# Editing a minibinder against a NifU protein

The surface this binder covers lies on the nitrogen fixation protein NifU from Mycoplasmopsis citelli, whose sequence here may be a single domain. It is largely helical, with adjoining loops and a little strand, and mixes hydrophobic side chains with charged ones. The binder is a helical miniprotein of 72 residues. All structures and binding effects below are computed, not measured, and may be mistaken.

Target sequence: MDFNANKAREIIMNHYLDPENKKPLSVDDGEVFFSSTCSDKLILHTKFKDKKLIEASFDGHGCAIFIAASDILLSLLKNKNIDEIEQVLLIYQKFIMQEELSNEQINLLGDLWVFYNVKTHLNRTTCALLTAEKILKN

Starting binder: SFEEAKEAFLELAKKQGVDFDDALNFLEMMDEKDIELLEELIKEVEKNKGLSPEEYWEIFKKKWREYFKKNQ

A model of the two together, with the target as the first chain:
Amino acid sequence: MDFNANKAREIIMNHYLDPENKKPLSVDDGEVFFSSTCSDKLILHTKFKDKKLIEASFDGHGCAIFIAASDILLSLLKNKNIDEIEQVLLIYQKFIMQEELSNEQINLLGDLWVFYNVKTHLNRTTCALLTAEKILKN
Amino acid sequence: SFEEAKEAFLELAKKQGVDFDDALNFLEMMDEKDIELLEELIKEVEKNKGLSPEEYWEIFKKKWREYFKKNQ
């Protein structure tokens, strides 16, 4: 994969500074999750209709990687059915762990490609995966 | 120096009501080549006293976007 670190940083910061899917949520509005290895706190709201994700938003507190990954992921998964979501989540987990993927698989990740080097450079794999691990458990 | 600028920014955040976690998160995404941006953020916080954390955040967003346009 041809990874452009400068472009990735720009996209991450845009989603951290002005997230599209982040809104104030209380514990009554969604389920609360905590990271096992860092201080990230996630409040996650999802709604499925006919196995399709029709509403998704999050709130919380944490690092730029956590906020940006949550925002990008929710935009990618909205209006997908559960089978498509499961496929993307499996590919994304492999991607973060730097397992080999085809170009077709990487294309399914949309802008999640920006997190390519979080395992090796920033050691932020947990931050990048928190929302991905929880979205079907909400 | 960049390290001195980071210390100054964090001290200002504590004194003037910038959200401290926002300040730390912002610095984590910077390195030595970004010292001009960091110095500009310090000037903006010094210039704009008594703002809410949300108002400071809007200033930081604006400055980051301007900086990225200049540096492509």

At the outset, the binder's second and fourth helices lie against a target helix bearing Arg9, Met13, Tyr16 and Leu17. The second helix also reaches the target's His61 and Arg124. Every edit is made to the binder, and each design is compared with the working design, meaning the best one up to that point.

1. Does Asp22Pro weaken or strengthen the binder's predicted grip? It weakens it greatly. Position 22 sits in the second helix, where aspartate and proline alike only graze the target's Tyr16, so the contacts say little. Proline has no backbone NH to donate and restricts the chain's geometry, which may disturb a helix that supplies much of the interface.

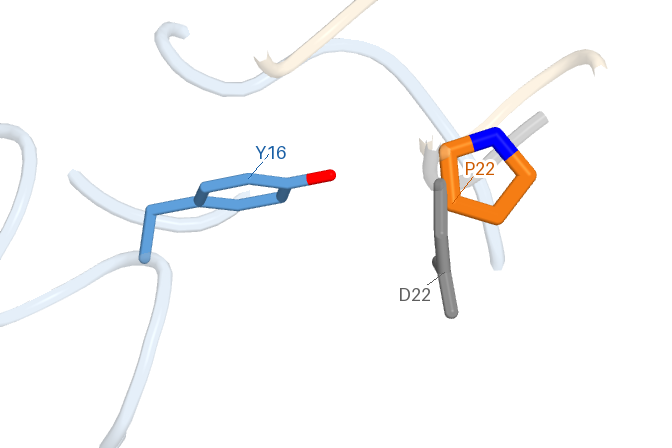
Asp22Pro beside the target's Tyr16, with the old side chain in gray, the new one in orange and target residues in blue. In every panel, a dashed line is a polar contact in that particular model; the text follows the consensus of the predictions, so the two can differ.

2. After Asp34Asn, does the binder hold the target more or less avidly? Less avidly, the prediction says. Asp34, in the loop after the second helix, forms a salt bridge with the target's Arg9, which the neutral asparagine hardly reaches. The binder's Met29 also loses its backbone hydrogen bond to Arg9, and its Trp64 no longer rests against that arginine. New contacts appear, including a salt bridge from the binder's Asp31 to Arg9, but apparently do not compensate.

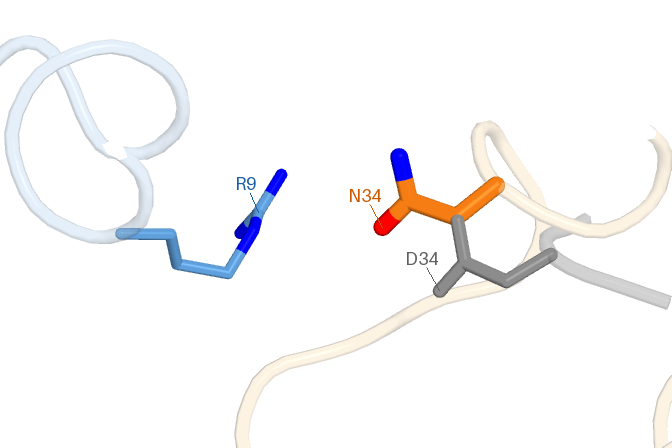
Asp34Asn and the target's Arg9.

3. Suppose Trp64Leu were present: would this be a poorer binder? Yes, a much poorer one is predicted. From the fourth helix, the tryptophan spans the target's Arg9, Met13 and Leu17, while leucine reaches only the last two. The binder's Phe26 and Trp57 also slip off Leu17, although its Met29 and Phe68 find new contacts. The broad ring probably both covers the target helix and supports its own neighbors.

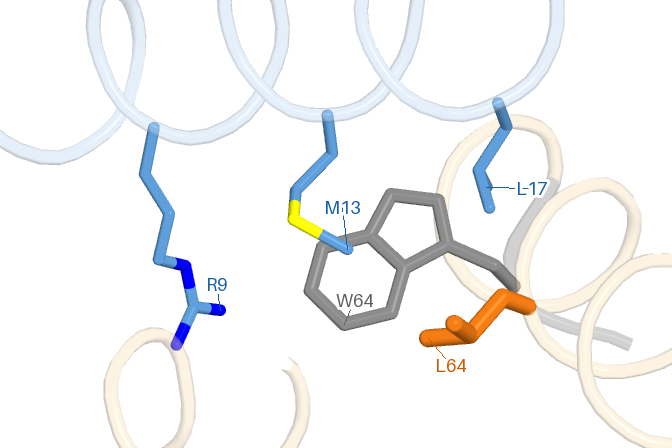
Trp64Leu with the target's Arg9, Met13 and Leu17.

4. Is the effect of Asp21Glu with Lys33Arg on predicted affinity positive, negative or null? Essentially null. In the second helix, Asp21 lies against the target's His61 and hydrogen-bonds to it, whereas the longer glutamate only brushes it. At loop position 33, arginine keeps a positive charge near the target's Arg9, just as lysine does. Both edits conserve charge, and the pair tolerates the looser histidine contact.

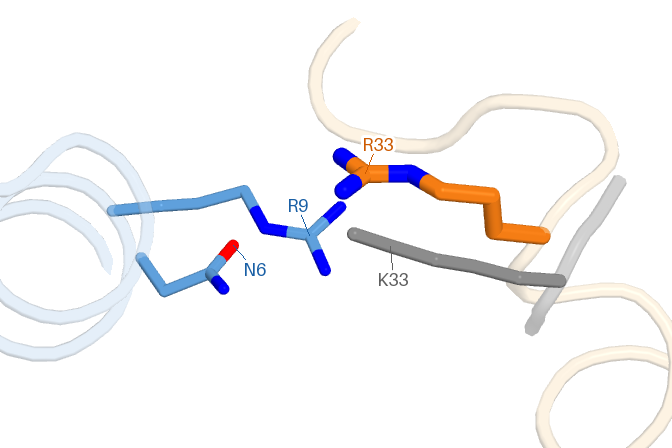
Lys33Arg near the target's Asn6 and Arg9.

5. Where does Gln72Leu belong: stronger binder, weaker binder or no change? Weaker binder, as modelled. The binder's last residue goes from grazing the target's Glu10 to sitting against it. That adds contact, but leucine offers a carboxylate no hydrogen bond and may shield it from water. A polar side chain seems better suited to this edge.

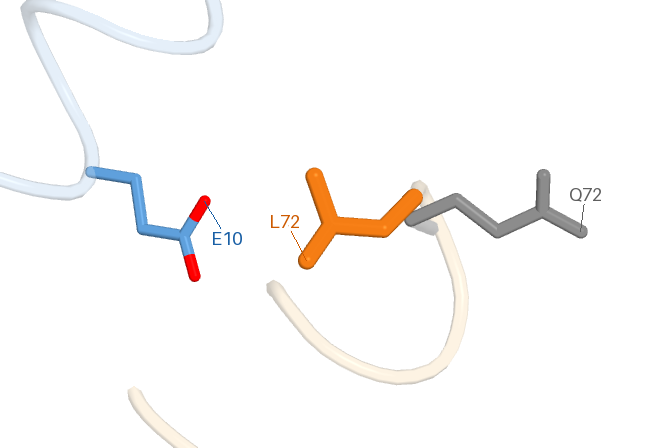
Gln72Leu beside the target's Glu10.

6. Do Asp21Trp and Met30Leu together loosen or tighten the grip? They are predicted to loosen it sharply. Tryptophan gives up the aspartate's hydrogen bond and close fit with the target's His61, and merely skims the target's Tyr16 and Ser39. Loop position 30 has only glancing contact with the target's Arg9 either way. The bulky ring is the more obvious suspect, but the two edits cannot be separated.

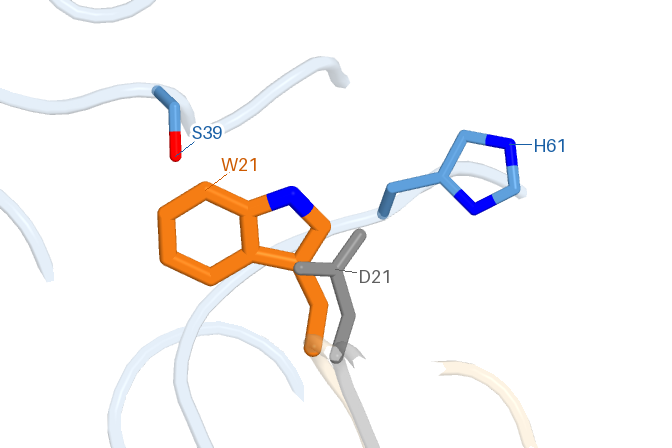
Asp21Trp with the target's Ser39 and His61.

7. With Asp21Gln and Pro53Glu, is binding more or less avid? More avid, by the computation, and this becomes the working design. Glutamine lacks the aspartate's hydrogen bond but fits against both His61 and Gly62 of the target. Nearby, the binder's Asp22 gains a hydrogen bond to the target's Tyr16, and its Asn25 meets the target's Cys63 and hydrogen-bonds to the backbone of Ala64, which the binder's Met29 leaves. Position 53, in the fourth helix, makes no lasting target contact, though replacing proline could affect the fold. Either edit may be responsible.

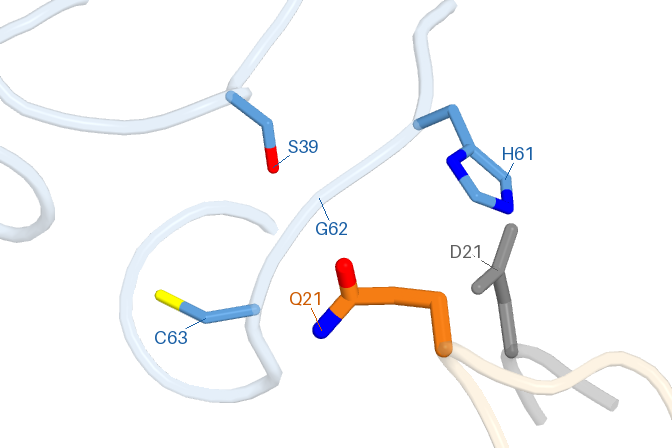
Asp21Gln among the target's Ser39, His61, Gly62 and Cys63.

8. If Met29Leu were added, would the binder be poorer for it? Yes, far poorer in the prediction. At the end of the second helix, methionine lies across the target's Arg9, Ile12 and Met13. Leucine keeps the backbone hydrogen bond to Arg9 but trades side-chain contact there for the target's Ala64. The binder's Phe26 also loses the target's Tyr16, and its Trp64 loses Leu17. Both side chains are hydrophobic, so the site probably prefers methionine's long, flexible, unbranched shape.

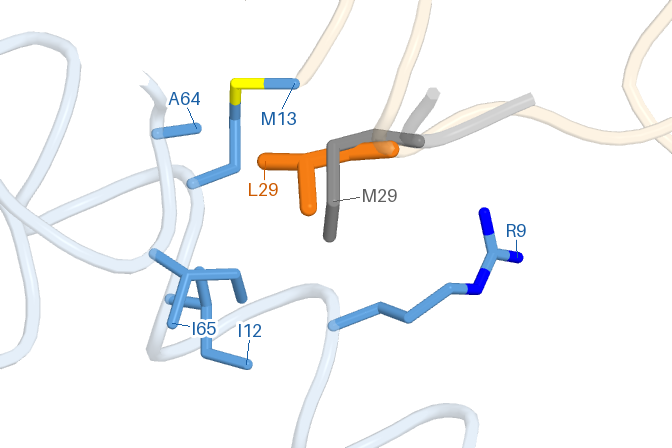
Met29Leu with the target's Arg9, Ile12, Met13, Ala64 and Ile65.

9. Is Arg65Lys positive, negative or neutral for affinity? Positive, as computed, and the edit joins the working design. Both side chains reach from the fourth helix to form a salt bridge with the target's Asp18. Lysine's smaller, more flexible tip might fit the geometry more comfortably, but the contacts themselves do not explain the gain.

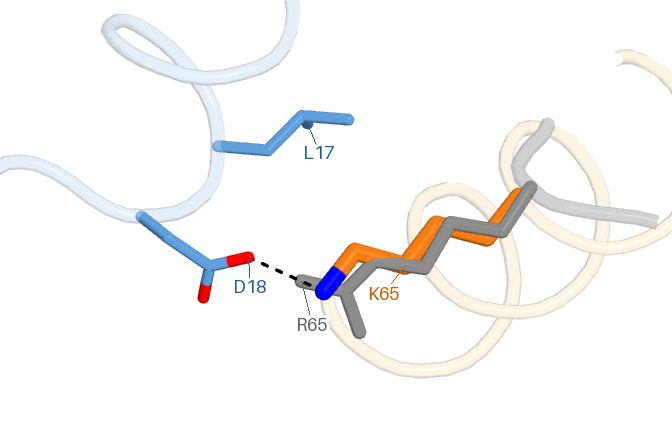
Arg65Lys near the target's Leu17 and Asp18.

10. Does Leu24Glu give a stronger binder, a weaker one or no change? A weaker one is predicted. Position 24 is in the second helix but has no lasting contact with the target in either form, and the only difference is that the binder's Phe68 picks up the target's Met13. The cause may be internal, since the edit puts another negative charge on an already acidic helix and removes a leucine that could help hold the fold together.

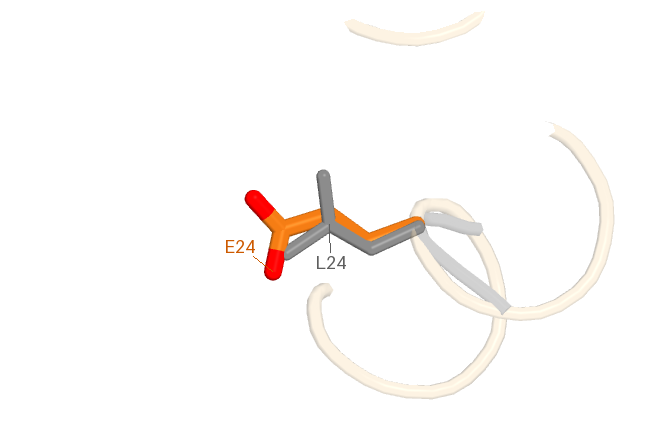
Leu24Glu, with no target residue near enough to draw.

11. Is the grip weakened or strengthened by Asp31Thr? The modelled grip is much weaker. This loop aspartate has no stable target contact, and threonine only brushes the target's Arg9. Farther off, the binder's Asp19 loses a hydrogen bond to the target's His61, and its Gln21 comes away from His61 and Gly62. Removing an acid near Arg9, or placing a branched residue in the loop, may shift how the whole second helix sits.

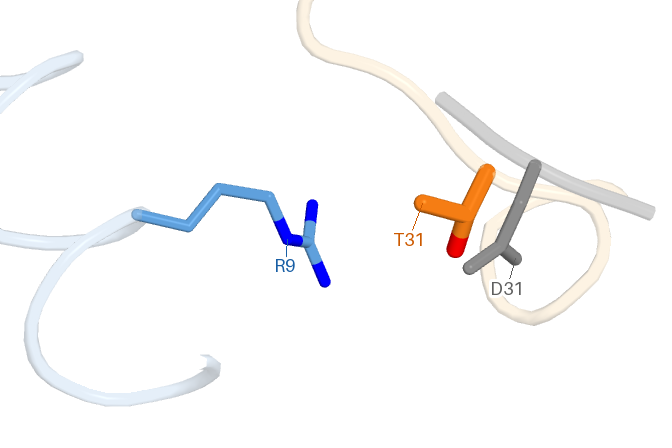
Asp31Thr and the target's Arg9.

12. After Val45Phe, is the target bound more or less avidly? Far less avidly, the model suggests. Neither residue at this third-helix position engages the target, yet the binder's Trp64 loses contact with the target's Arg9. One plausible reading is that the larger ring crowds the binder's interior and displaces the residues that do face the target.

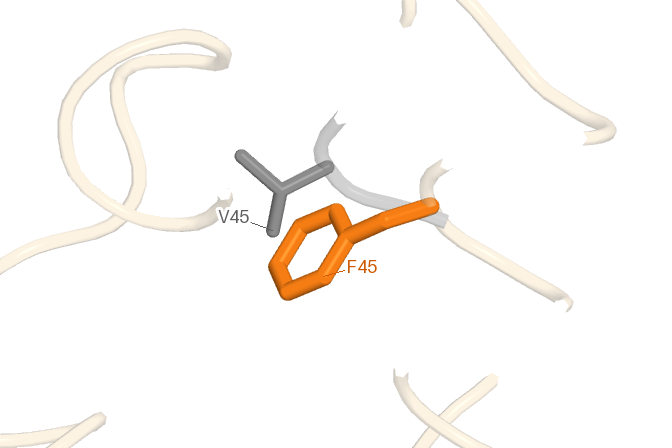
Val45Phe, with no target residue within drawing range.

13. Suppose Phe26Val and Trp64Met came together: would binding suffer? Yes, the predicted loss is large. Phe26, in the second helix, lies against the target's Met13 and Leu17, and valine reaches neither. Methionine at 64 retains Leu17 but gives up the target's Arg9 and Met13. The binder's Lys65 and Phe68 gain contacts on this patch, but it has lost both aromatic rings. Shrinking Trp64 is already costly in design 3, so the share due to Phe26Val is unknown.

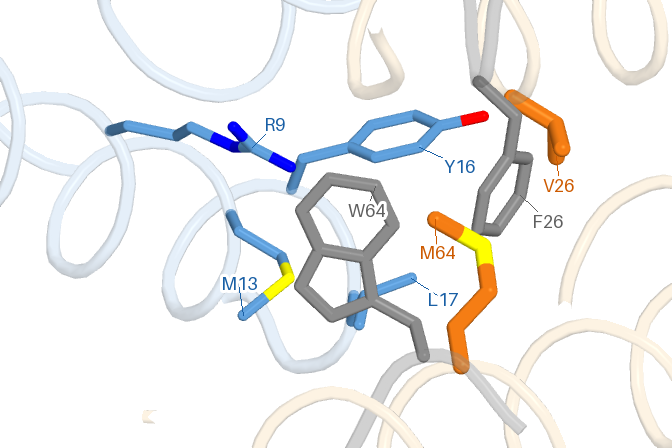
Phe26Val and Trp64Met with the target's Arg9, Met13, Tyr16 and Leu17.

14. What does Asp34Gln do to predicted affinity: raise it, lower it or leave it alone? It lowers it steeply. Like asparagine, glutamine gives up the salt bridge and only grazes the target's Arg9, and again the binder's Asp31 steps in without rescuing the design. Hydrogen bonds from the binder's Asp19 to the target's His61 and from its Lys33 to the target's Asn6 also vanish. With amides of both lengths faring worse, the negative charge looks like what matters.

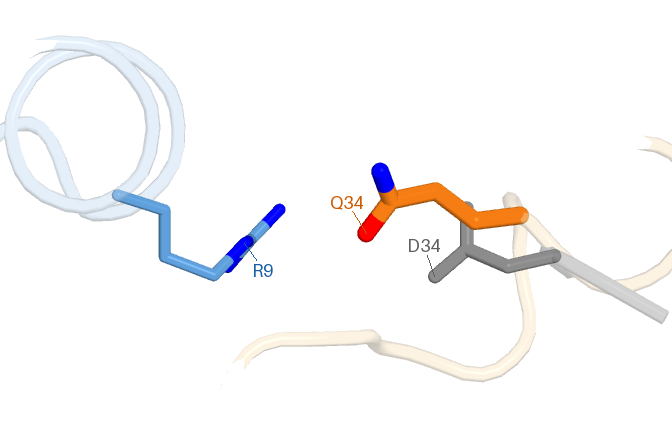
Asp34Gln beside the target's Arg9.

15. Which bin takes Trp57Phe: stronger, weaker or unchanged? Stronger, according to the prediction, so the working design takes this edit too. From the fourth helix, both rings rest against the target's Tyr16 and Leu17. Phenylalanine preserves that hydrophobic contact with less bulk and may settle in more easily, although the unchanged partners leave the reason open.

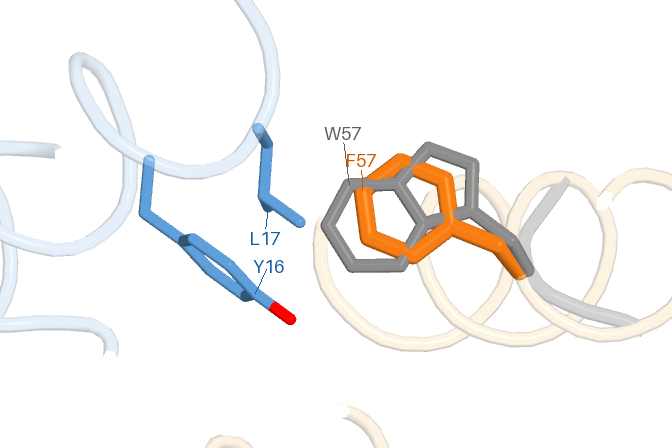
Trp57Phe against the target's Tyr16 and Leu17.

16. Do Gln21Tyr and Glu28Ile strengthen or weaken the hold on the target? The computed hold weakens greatly. Tyrosine keeps contact with the target's His61 and Gly62 and adds a hydrogen bond to its Ser39. Further along the second helix, isoleucine gives up Glu28's salt bridge with the target's Arg124 and only skims Ile65, Leu122 and Arg124. The binder's Met29 also leaves Ile65. The missing salt bridge is a likely cause, but the design with tryptophan at 21 also fares badly, so a large ring there may contribute.

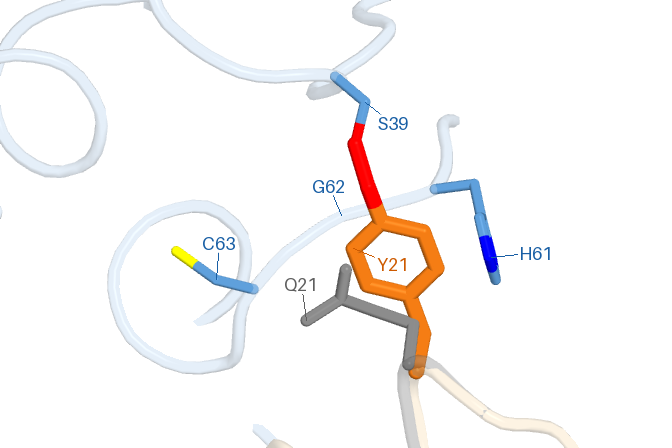
Gln21Tyr among the target's Ser39, His61, Gly62 and Cys63.

17. With Lys15Glu and Gln21Glu, does the binder bind more or less avidly? Less avidly, it is predicted. Glutamate at 21 stays against the target's Gly62 but exchanges its close fit with His61 for a hydrogen bond. Position 15, in the first helix, makes no lasting target contact before or after. Both edits make the binder more negative, which could add repulsion among its own acids, but neither is tested alone.

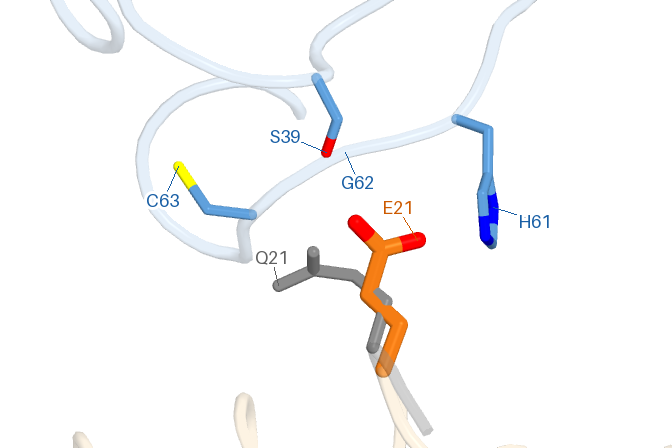
Gln21Glu with the target's Ser39, His61, Gly62 and Cys63.

18. Would Asp31Glu make this a poorer binder? No, it is expected to be about as good, and the edit is not carried forward. Aspartate now brushes the target's Arg9, and glutamate brushes both Arg9 and Asn6. Set beside the threonine result, this suggests the loop position benefits from an acid near the arginine, with its exact length mattering little.

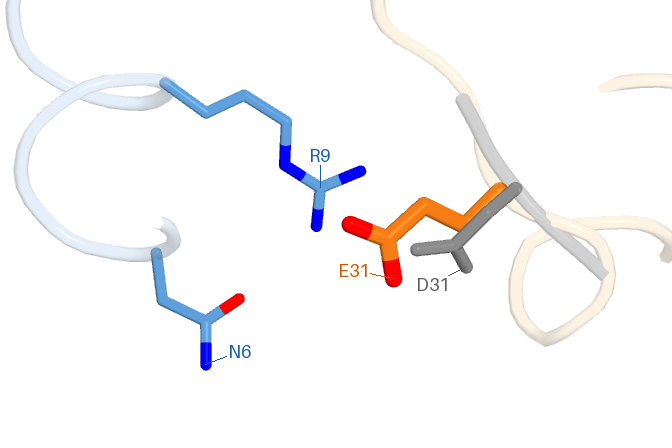
Asp31Glu near the target's Asn6 and Arg9.

19. Is the effect of Met29Lys on affinity positive, negative or null? Strongly negative in the prediction, with no reliable bound arrangement found, so the lysine's contacts are unknown. Methionine nestles among the target's Arg9, Ile12, Met13 and Ile65. Lysine is also long and unbranched, but would bring a positive charge into a mostly hydrophobic site beside an arginine. Together with the leucine result, this implies that both shape and nonpolar character count here.

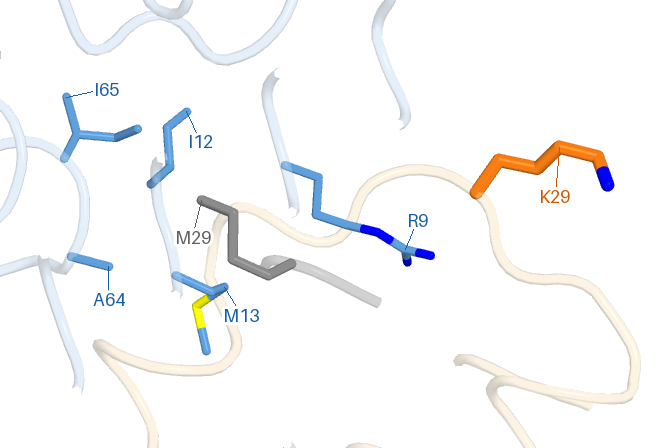
Met29Lys laid onto the earlier design's pose, with the target's Arg9, Ile12, Met13, Ala64 and Ile65.

The best design overall is design 15, which carries Asp21Gln, Pro53Glu, Trp57Phe and Arg65Lys. It is predicted to bind far better than the starting binder, and its interface is modelled with confidence.

Final binder: SFEEAKEAFLELAKKQGVDFQDALNFLEMMDEKDIELLEELIKEVEKNKGLSEEEYFEIFKKKWKEYFKKNQ

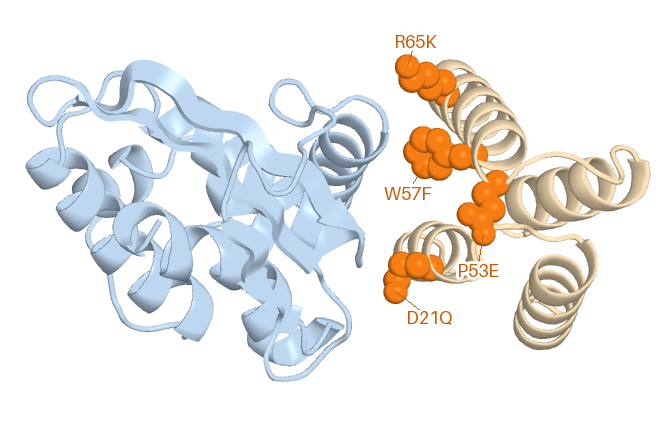
The whole final complex, with the target in pale blue, the binder in pale orange and the side chains that differ from the start as orange spheres.

So what does this target want from a binder? The predictions favor a hydrophobic center over the target's Ile12, Met13, Tyr16 and Leu17. On the binder, that means methionine at 29, tryptophan at 64 and phenylalanine at 57, with Phe26 alongside, though that residue is changed only as part of a pair.

Around the center, they favor complementary charges. The binder's Asp34 pairs with the target's Arg9, with another acid close by at 31, and lysine at 65 pairs with the target's Asp18. The binder's Glu28 meets the target's Arg124 and looks worth keeping, again on paired evidence. The polar rim is served by the binder's Gln21 against the target's His61 and Gly62, its Asp22 and Asn25 hydrogen-bonding to the target's Tyr16, and its Gln72 hydrogen-bonding to the target's Glu10.

The predictions disfavor neutralizing the binder's acids at 31 and 34, shrinking its Trp64, putting leucine or lysine at 29, ending the chain in leucine and, less certainly, placing a large aromatic at 21. They also argue for care with positions that have little or no target contact: proline at 22, glutamate at 24 and phenylalanine at 45 all lower predicted binding, probably by disturbing the helices that hold the interface in place.